User: The target is a probable AsnC family transcriptional regulator from the Terrabacteria group.

Target sequence: MITAFVLIRPRGNRVQALGEAIAELPQVAEVYSVTGPYDLVALVRLKDVEELDDVVTQGILSLEGVERTETLLAFRAYPRRLLDQGFALGQG

Starting nanobody: EVQLVESGGGVVQPGGSLRLSCVASRIDYTLGVVAWYRQTPGNQRDWLATIYPGGSPSYADSVKGRFTVSRDNAKNTVYLQMNSLRPEDTALYYCRDISYDYWGQGTLVTVSS

Predicted complex (target, then binder):
Amino acid sequence: MITAFVLIRPRGNRVQALGEAIAELPQVAEVYSVTGPYDLVALVRLKDVEELDDVVTQGILSLEGVERTETLLAFRAYPRRLLDQGFALGQG
Amino acid sequence: EVQLVESGGGVVQPGGSLRLSCVASRIDYTLGVVAWYRQTPGNQRDWLATIYPGGSPSYADSVKGRFTVSRDNAKNTVYLQMNSLRPEDTALYYCRDISYDYWGQGTLVTVSS
Repeated sequence: MITAFVLIRPRGNRVQALGEAIAELPQVAEVYSVTGPYDLVALVRLKDVEELDDVVTQGILSLEGVERTETLLAFRAYPRRLLDQGFALGQG
Repeated sequence: EVQLVESGGGVVQPGGSLRLSCVASRIDYTLGVVAWYRQTPGNQRDWLATIYPGGSPSYADSVKGRFTVSRDNAKNTVYLQMNSLRPEDTALYYCRDISYDYWGQGTLVTVSS
């Protein structure tokens, strides 16, 4: 499982409509409105790297009103499911 | 304005098969990211499958193994092959071009014994 964060800059005031459309792409788990130079961030889950080109180039960039994207490919995650058990595992 | 046109709906017995087609109303429009949905009366529209221009498919869990989405880019057509149909598959089926948010009018599928 590969995780990526795609930053999206929509044209004009189309942020909400694009957020909803991006959320309908199958590999997109979550979409957030954010502050800063981009207006949307999509959390993307992929089986392999080839899917990223499908989702970003053929998917997100093809939607009406998307001007630019930037993709941040995650290489390490910190699981949260152990938080109820504390952080004893991380004392190394 | 572009509209999508679904076809291939009809009445079948449980266990039967149907193949739906999705085309654009204008021959100069190339289909982008295409998704299939279905809707029963009084319920929300359910996502079924999506196919990217390069041919990569994705499916909802409810239809994996029974439905196959495919495309023939030379004919600018997207298909939904539906096998092992059940009465709960009875619905109005829509295709949508997510790239430009174009929809079809829907084609009715009825599965009855």

Reply: All structures and binding outcomes here are predictions drawn from modeled complexes, not measurements.

User: With each chain numbered sequentially, what does R96K in the nanobody's CDR3 do?

Reply: Predicted affinity increases greatly, and this variant becomes the working design. R96 lies against target E24 and forms a salt bridge with it. Lysine keeps only the salt bridge, and binder Y37 loses its hydrogen bond to E24. These losses don't explain the gain, though the smaller charged group may fit better beside the glutamate.

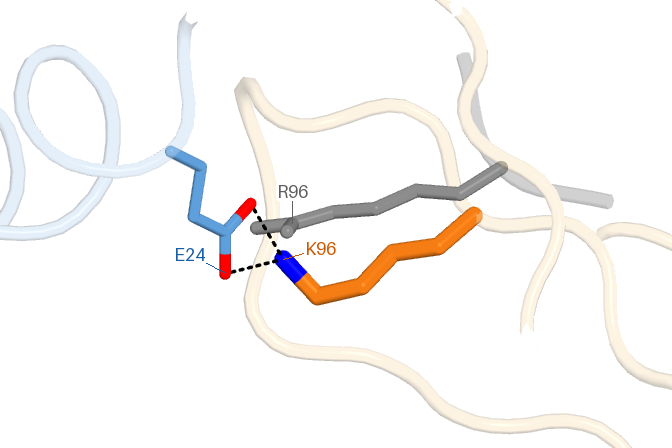
R96K beside target E24, with the old side chain gray, the new one orange and target residues blue. Here and below, any dashes link polar atoms that lie close in one sampled model; a bond that most other predictions lack is treated as absent in the text.

User: What about Y52F, P53K and S58N together in CDR2?

Reply: Predicted binding is reduced, so the working design stays. F52 touches the same target residues as tyrosine but lacks the hydroxyl for a hydrogen bond to target Q27. N58 gains a hydrogen bond to that glutamine, K53 adds a backbone hydrogen bond with target Q58, and binder V33 loses touch with target L25. No single swap can be blamed.

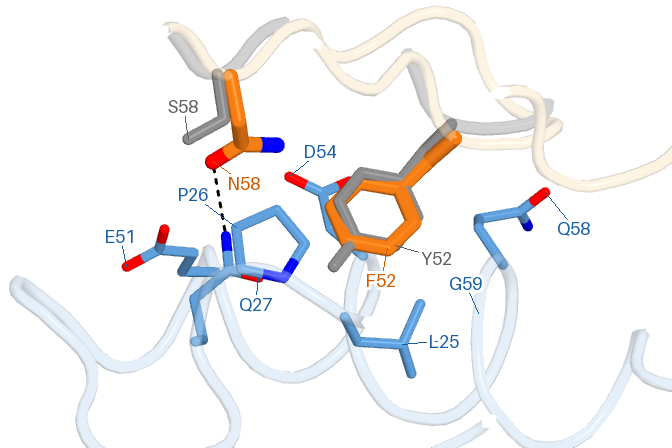
Y52F and S58N near target P26, Q27, D54 and Q58.

User: And P53Y alone?

Reply: It lowers predicted affinity. Proline rests against target Q58, whereas tyrosine trades that contact for a backbone hydrogen bond, and binder V33 picks up target G59. The large ring may sit less well beside the glutamine than a compact side chain does.

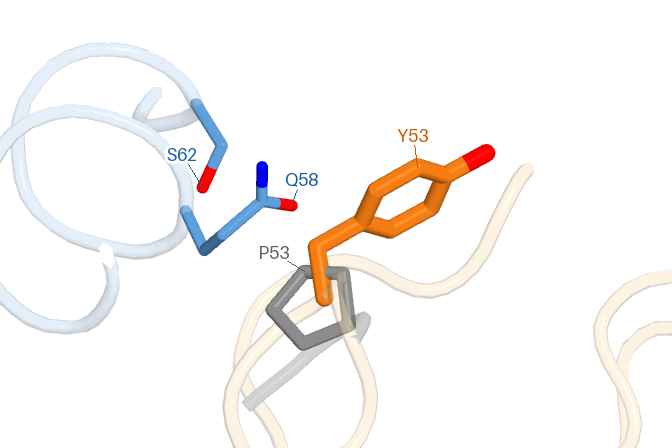
P53Y with target Q58 and S62.

User: How does V33I in CDR1 fare?

Reply: Predicted binding is essentially unchanged, and the variant is not adopted. With one more carbon, isoleucine reaches target G59 while keeping valine's contact with target L25. Binder Y52 loses contact with target V55, which may offset the gain.

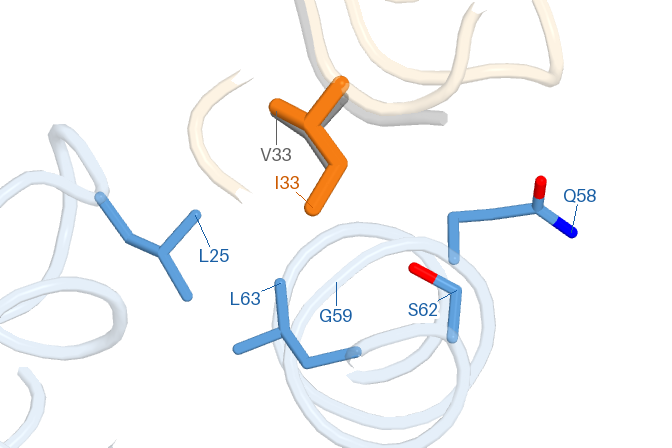
V33I among target L25, G59 and L63.

User: What if L31P and V33I in CDR1 are combined with I98V in CDR3?

Reply: Predicted binding is improved, and all three swaps enter the working design. Neither leucine nor proline at binder position 31 touches the target steadily. I33 again spans target L25 and G59, while the shorter V98 keeps target E24 but gives up L25 and L63. Binder Y37 regains its hydrogen bond to target E24, and binder Y52 loses contact with target L25, P26 and V55.

The contacts offer no clear explanation. Since V33I alone makes little difference, the benefit probably involves one or both of the other swaps, perhaps through proline stiffening the loop.

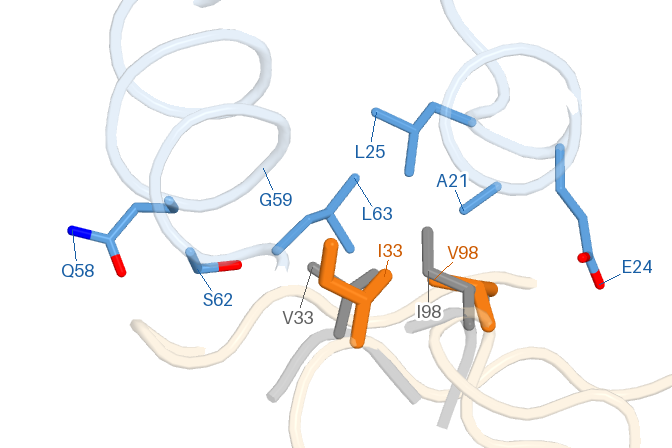
V33I and I98V near target E24, L25, G59 and L63.

User: What happens with G54S in CDR2?

Reply: Predicted affinity decreases, so glycine stays. Serine preserves the backbone hydrogen bond to target Q58 and also leans against that residue. No lost contact accounts for the drop, but the hydroxyl may give up water without finding a new partner.

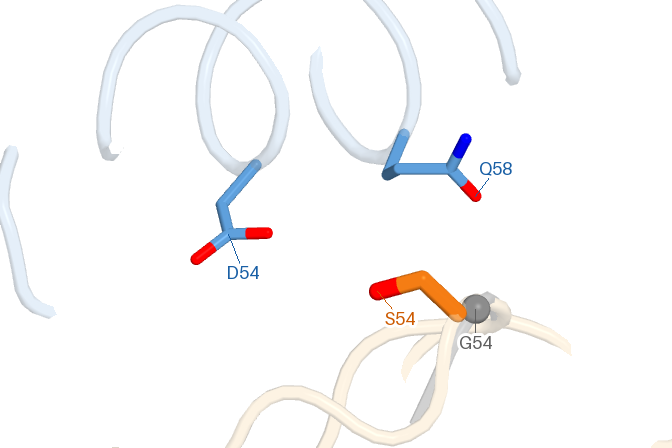
G54S beside target D54 and Q58.

User: And K96R, restoring the original CDR3 residue?

Reply: Predicted binding is sharply reduced. Arginine keeps the salt bridge with target E24 and presses against it, while binder V98 loses its contact there. Lysine is now favored in two backgrounds, which suggests that the shape of the positive side chain matters.

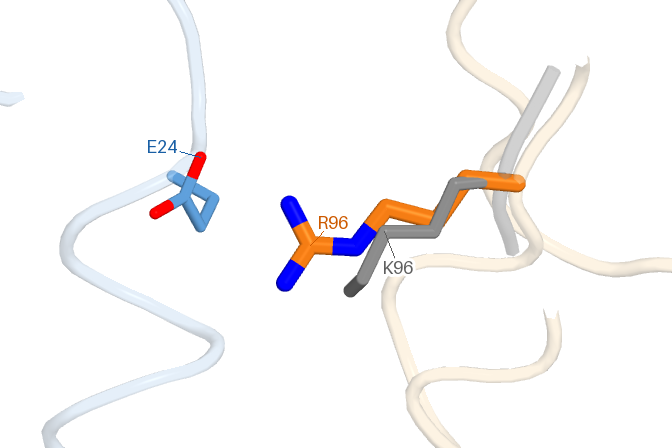
K96R next to target E24.

User: What does V98H do in the same loop?

Reply: It causes a large fall in predicted affinity. Histidine touches target L25 as well as E24, but binder K96 loses its salt bridge to that glutamate. The bulkier polar ring may disturb the neighboring charge pair, a cost that one added contact would hardly repay.

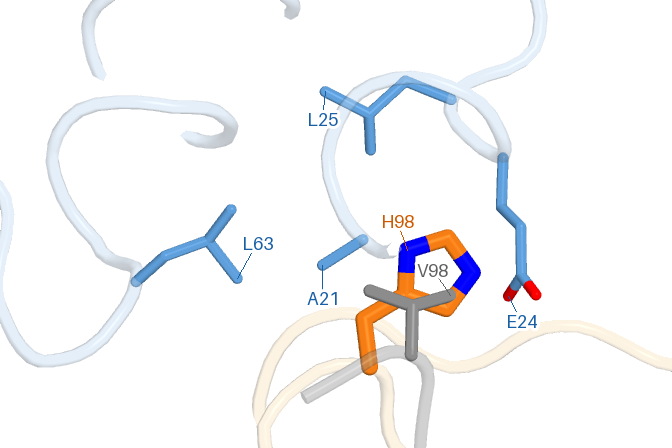
V98H with target A21, E24, L25 and L63.

User: How about Y52H in CDR2?

Reply: Predicted binding is greatly reduced. Y52 lies against target Q27, D54, Q58 and G59 and hydrogen bonds to Q27. The variant cannot be placed reliably on the target, so its contacts are unknown. The smaller, more polar histidine probably cannot cover the same surface.

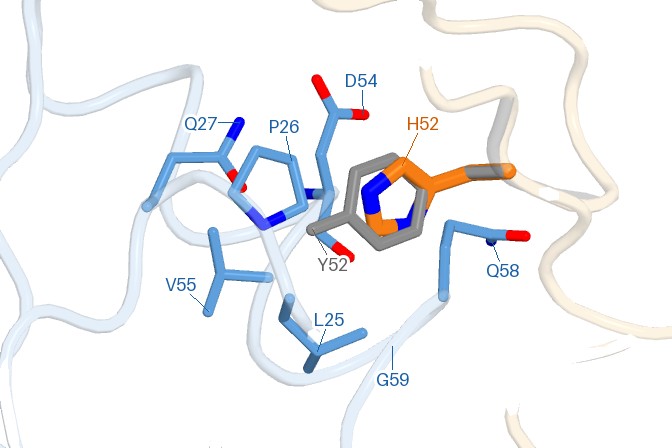
Y52H laid onto the earlier design's pose, near target Q27, D54, Q58 and G59.

User: And T50Y, also in CDR2?

Reply: Predicted affinity drops steeply, and threonine is retained. T50 sits against target P26, but with tyrosine no dependable binding arrangement emerges. One plausible reading is that there is too little room here for an aromatic ring.

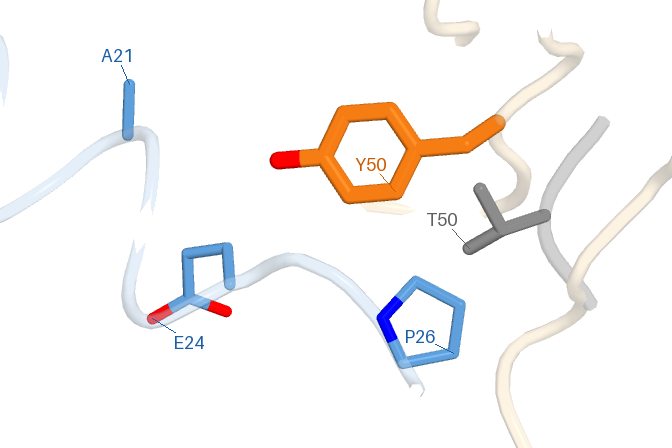
T50Y with target A21, E24 and P26.

User: What comes of S58Y, further along CDR2?

Reply: Predicted affinity increases, and the swap joins the working design. Serine touches only target P26. Tyrosine spreads across target P26, Q27, E51 and D54 and hydrogen bonds to Q27 and D54, while binder Y52 recovers its contacts with target P26 and V55. A broad ring with a polar tip seems well suited to this patch, where a proline is flanked by amide and acidic groups.

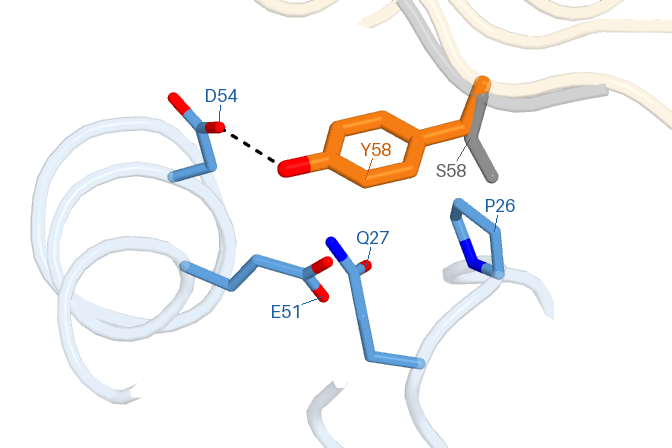
S58Y beside target P26, Q27, E51 and D54.

User: What does P53V do in that loop?

Reply: It leaves predicted binding about the same, so proline stays. Valine keeps the contact with target Q58 and adds S62, while binder Y37 and K96 settle against target E24. The position appears to tolerate another compact nonpolar residue, though the added contacts bring no evident benefit.

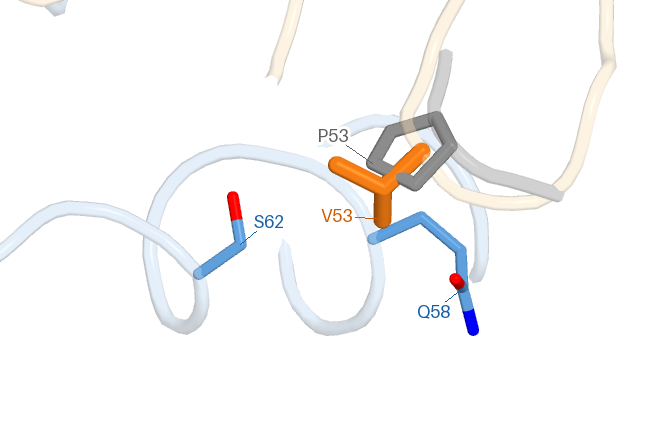
P53V near target Q58 and S62.

User: What about I33L, S56E and S99T, one in each CDR?

Reply: Together they strongly reduce predicted binding. L33 keeps target L25 but loses G59. S56 hydrogen bonds to target D54, whereas E56 merely lies against it, bringing two negative charges together. S99 only grazes target L63, and T99 rests on target S62 instead. The lost hydrogen bond and charge repulsion are plausible causes, but this variant doesn't separate the three swaps.

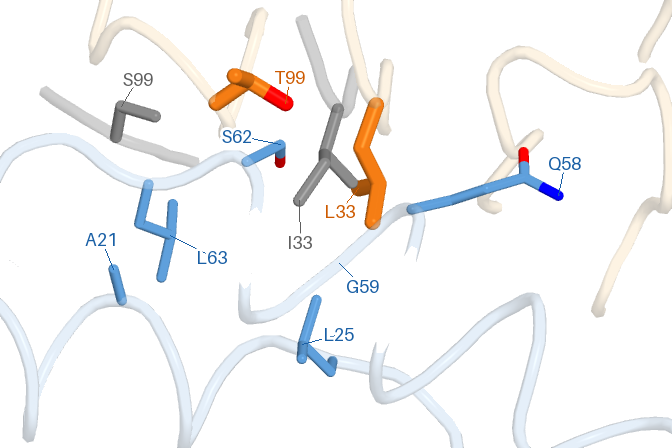
I33L and S99T among target L25, G59, S62 and L63.

User: How does Y52H fare now that the binder has Y58?

Reply: Once more, predicted affinity decreases greatly. Y52 here touches target P26, Q27, D54, V55, Q58 and G59, with its hydrogen bond to Q27, and the histidine variant again has no trustworthy placement. The second tyrosine apparently cannot stand in for the first.

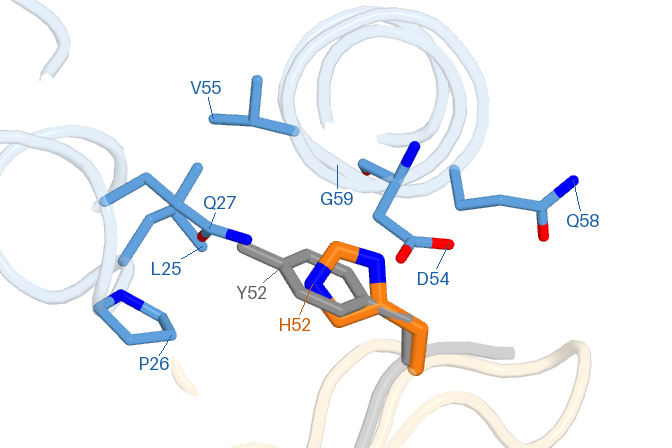
Y52H overlaid on the earlier design's pose, with target P26, Q27, D54, V55, Q58 and G59.

User: And I33L by itself in CDR1?

Reply: Predicted binding is reduced, though less than with the triple swap, suggesting that S56E, S99T or both add to that loss. Leucine touches target L25 and G59 just as isoleucine does, so the contacts don't explain the difference. Branching close to the backbone, which isoleucine and valine share, may fit better here.

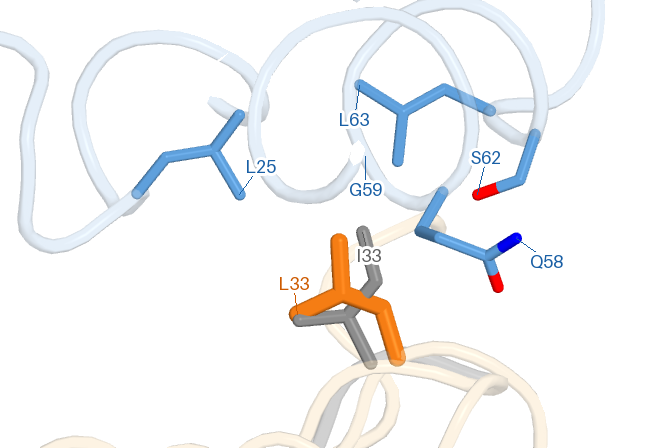
I33L near target L25, G59 and L63.

User: What is the effect of G54A in CDR2?

Reply: Predicted affinity holds roughly steady, and the working design keeps glycine. Like serine, alanine retains the backbone hydrogen bond to target Q58 and adds contact with it. A methyl group seems to fit, so serine's penalty more likely comes from its hydroxyl than from a strict need for glycine.

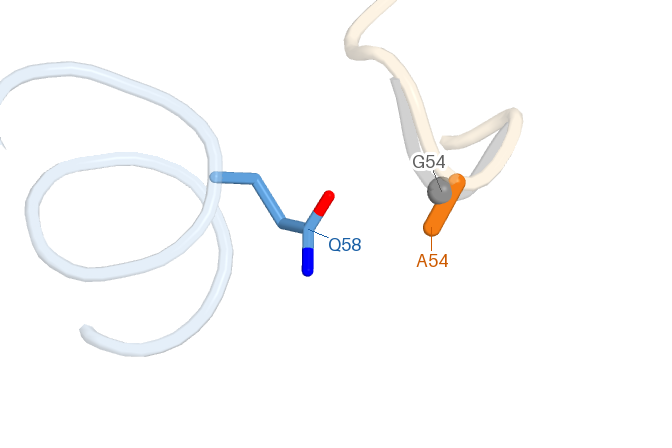
G54A beside target Q58.

User: Which design is best overall, and what does this target want from a binder?

Reply: The best carries L31P, V33I, S58Y, R96K and I98V. Its predicted binding is greatly improved over the start, and its interface is modeled with confidence.

Final sequence: EVQLVESGGGVVQPGGSLRLSCVASRIDYTPGIVAWYRQTPGNQRDWLATIYPGGSPYYADSVKGRFTVSRDNAKNTVYLQMNSLRPEDTALYYCKDVSYDYWGQGTLVTVSS

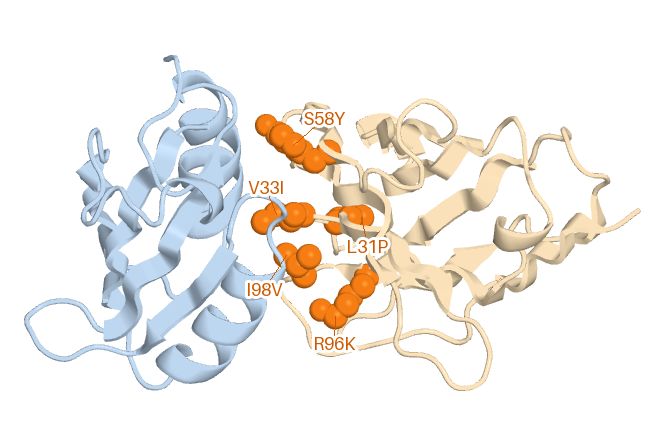
The whole final complex, with the target pale blue, the binder pale orange and side chains that differ from the start as orange spheres.

The predictions favor an interface built around tyrosines at binder positions 52 and 58, which together cover target P26, Q27 and the helical surface from E51 to G59, with hydrogen bonds to Q27 and D54. Around them, binder T50 and framework W47 rest on target P26, and binder S56 hydrogen bonds to target D54. Beside target Q58, the binder does best with proline or valine at 53 and glycine or alanine at 54.

At target E24, the predictions favor lysine at binder position 96 for the salt bridge, with a modest nonpolar neighbor such as V98. Isoleucine or valine at binder position 33 suits target L25. Binder P31 arrives only in a combination, so its own value is unknown, as is the effect of framework K64 lying near the like charge of target K47.

The binder residues to avoid, by these predictions, are tyrosine at 50 or 53, histidine at 52 or 98, serine at 54, leucine at 33, arginine at 96 and, less certainly, an acid at 56. Extra contacts alone do not reliably raise predicted affinity, and the favored pattern is two broad rings surrounded mostly by compact side chains, with the lysine salt bridge intact.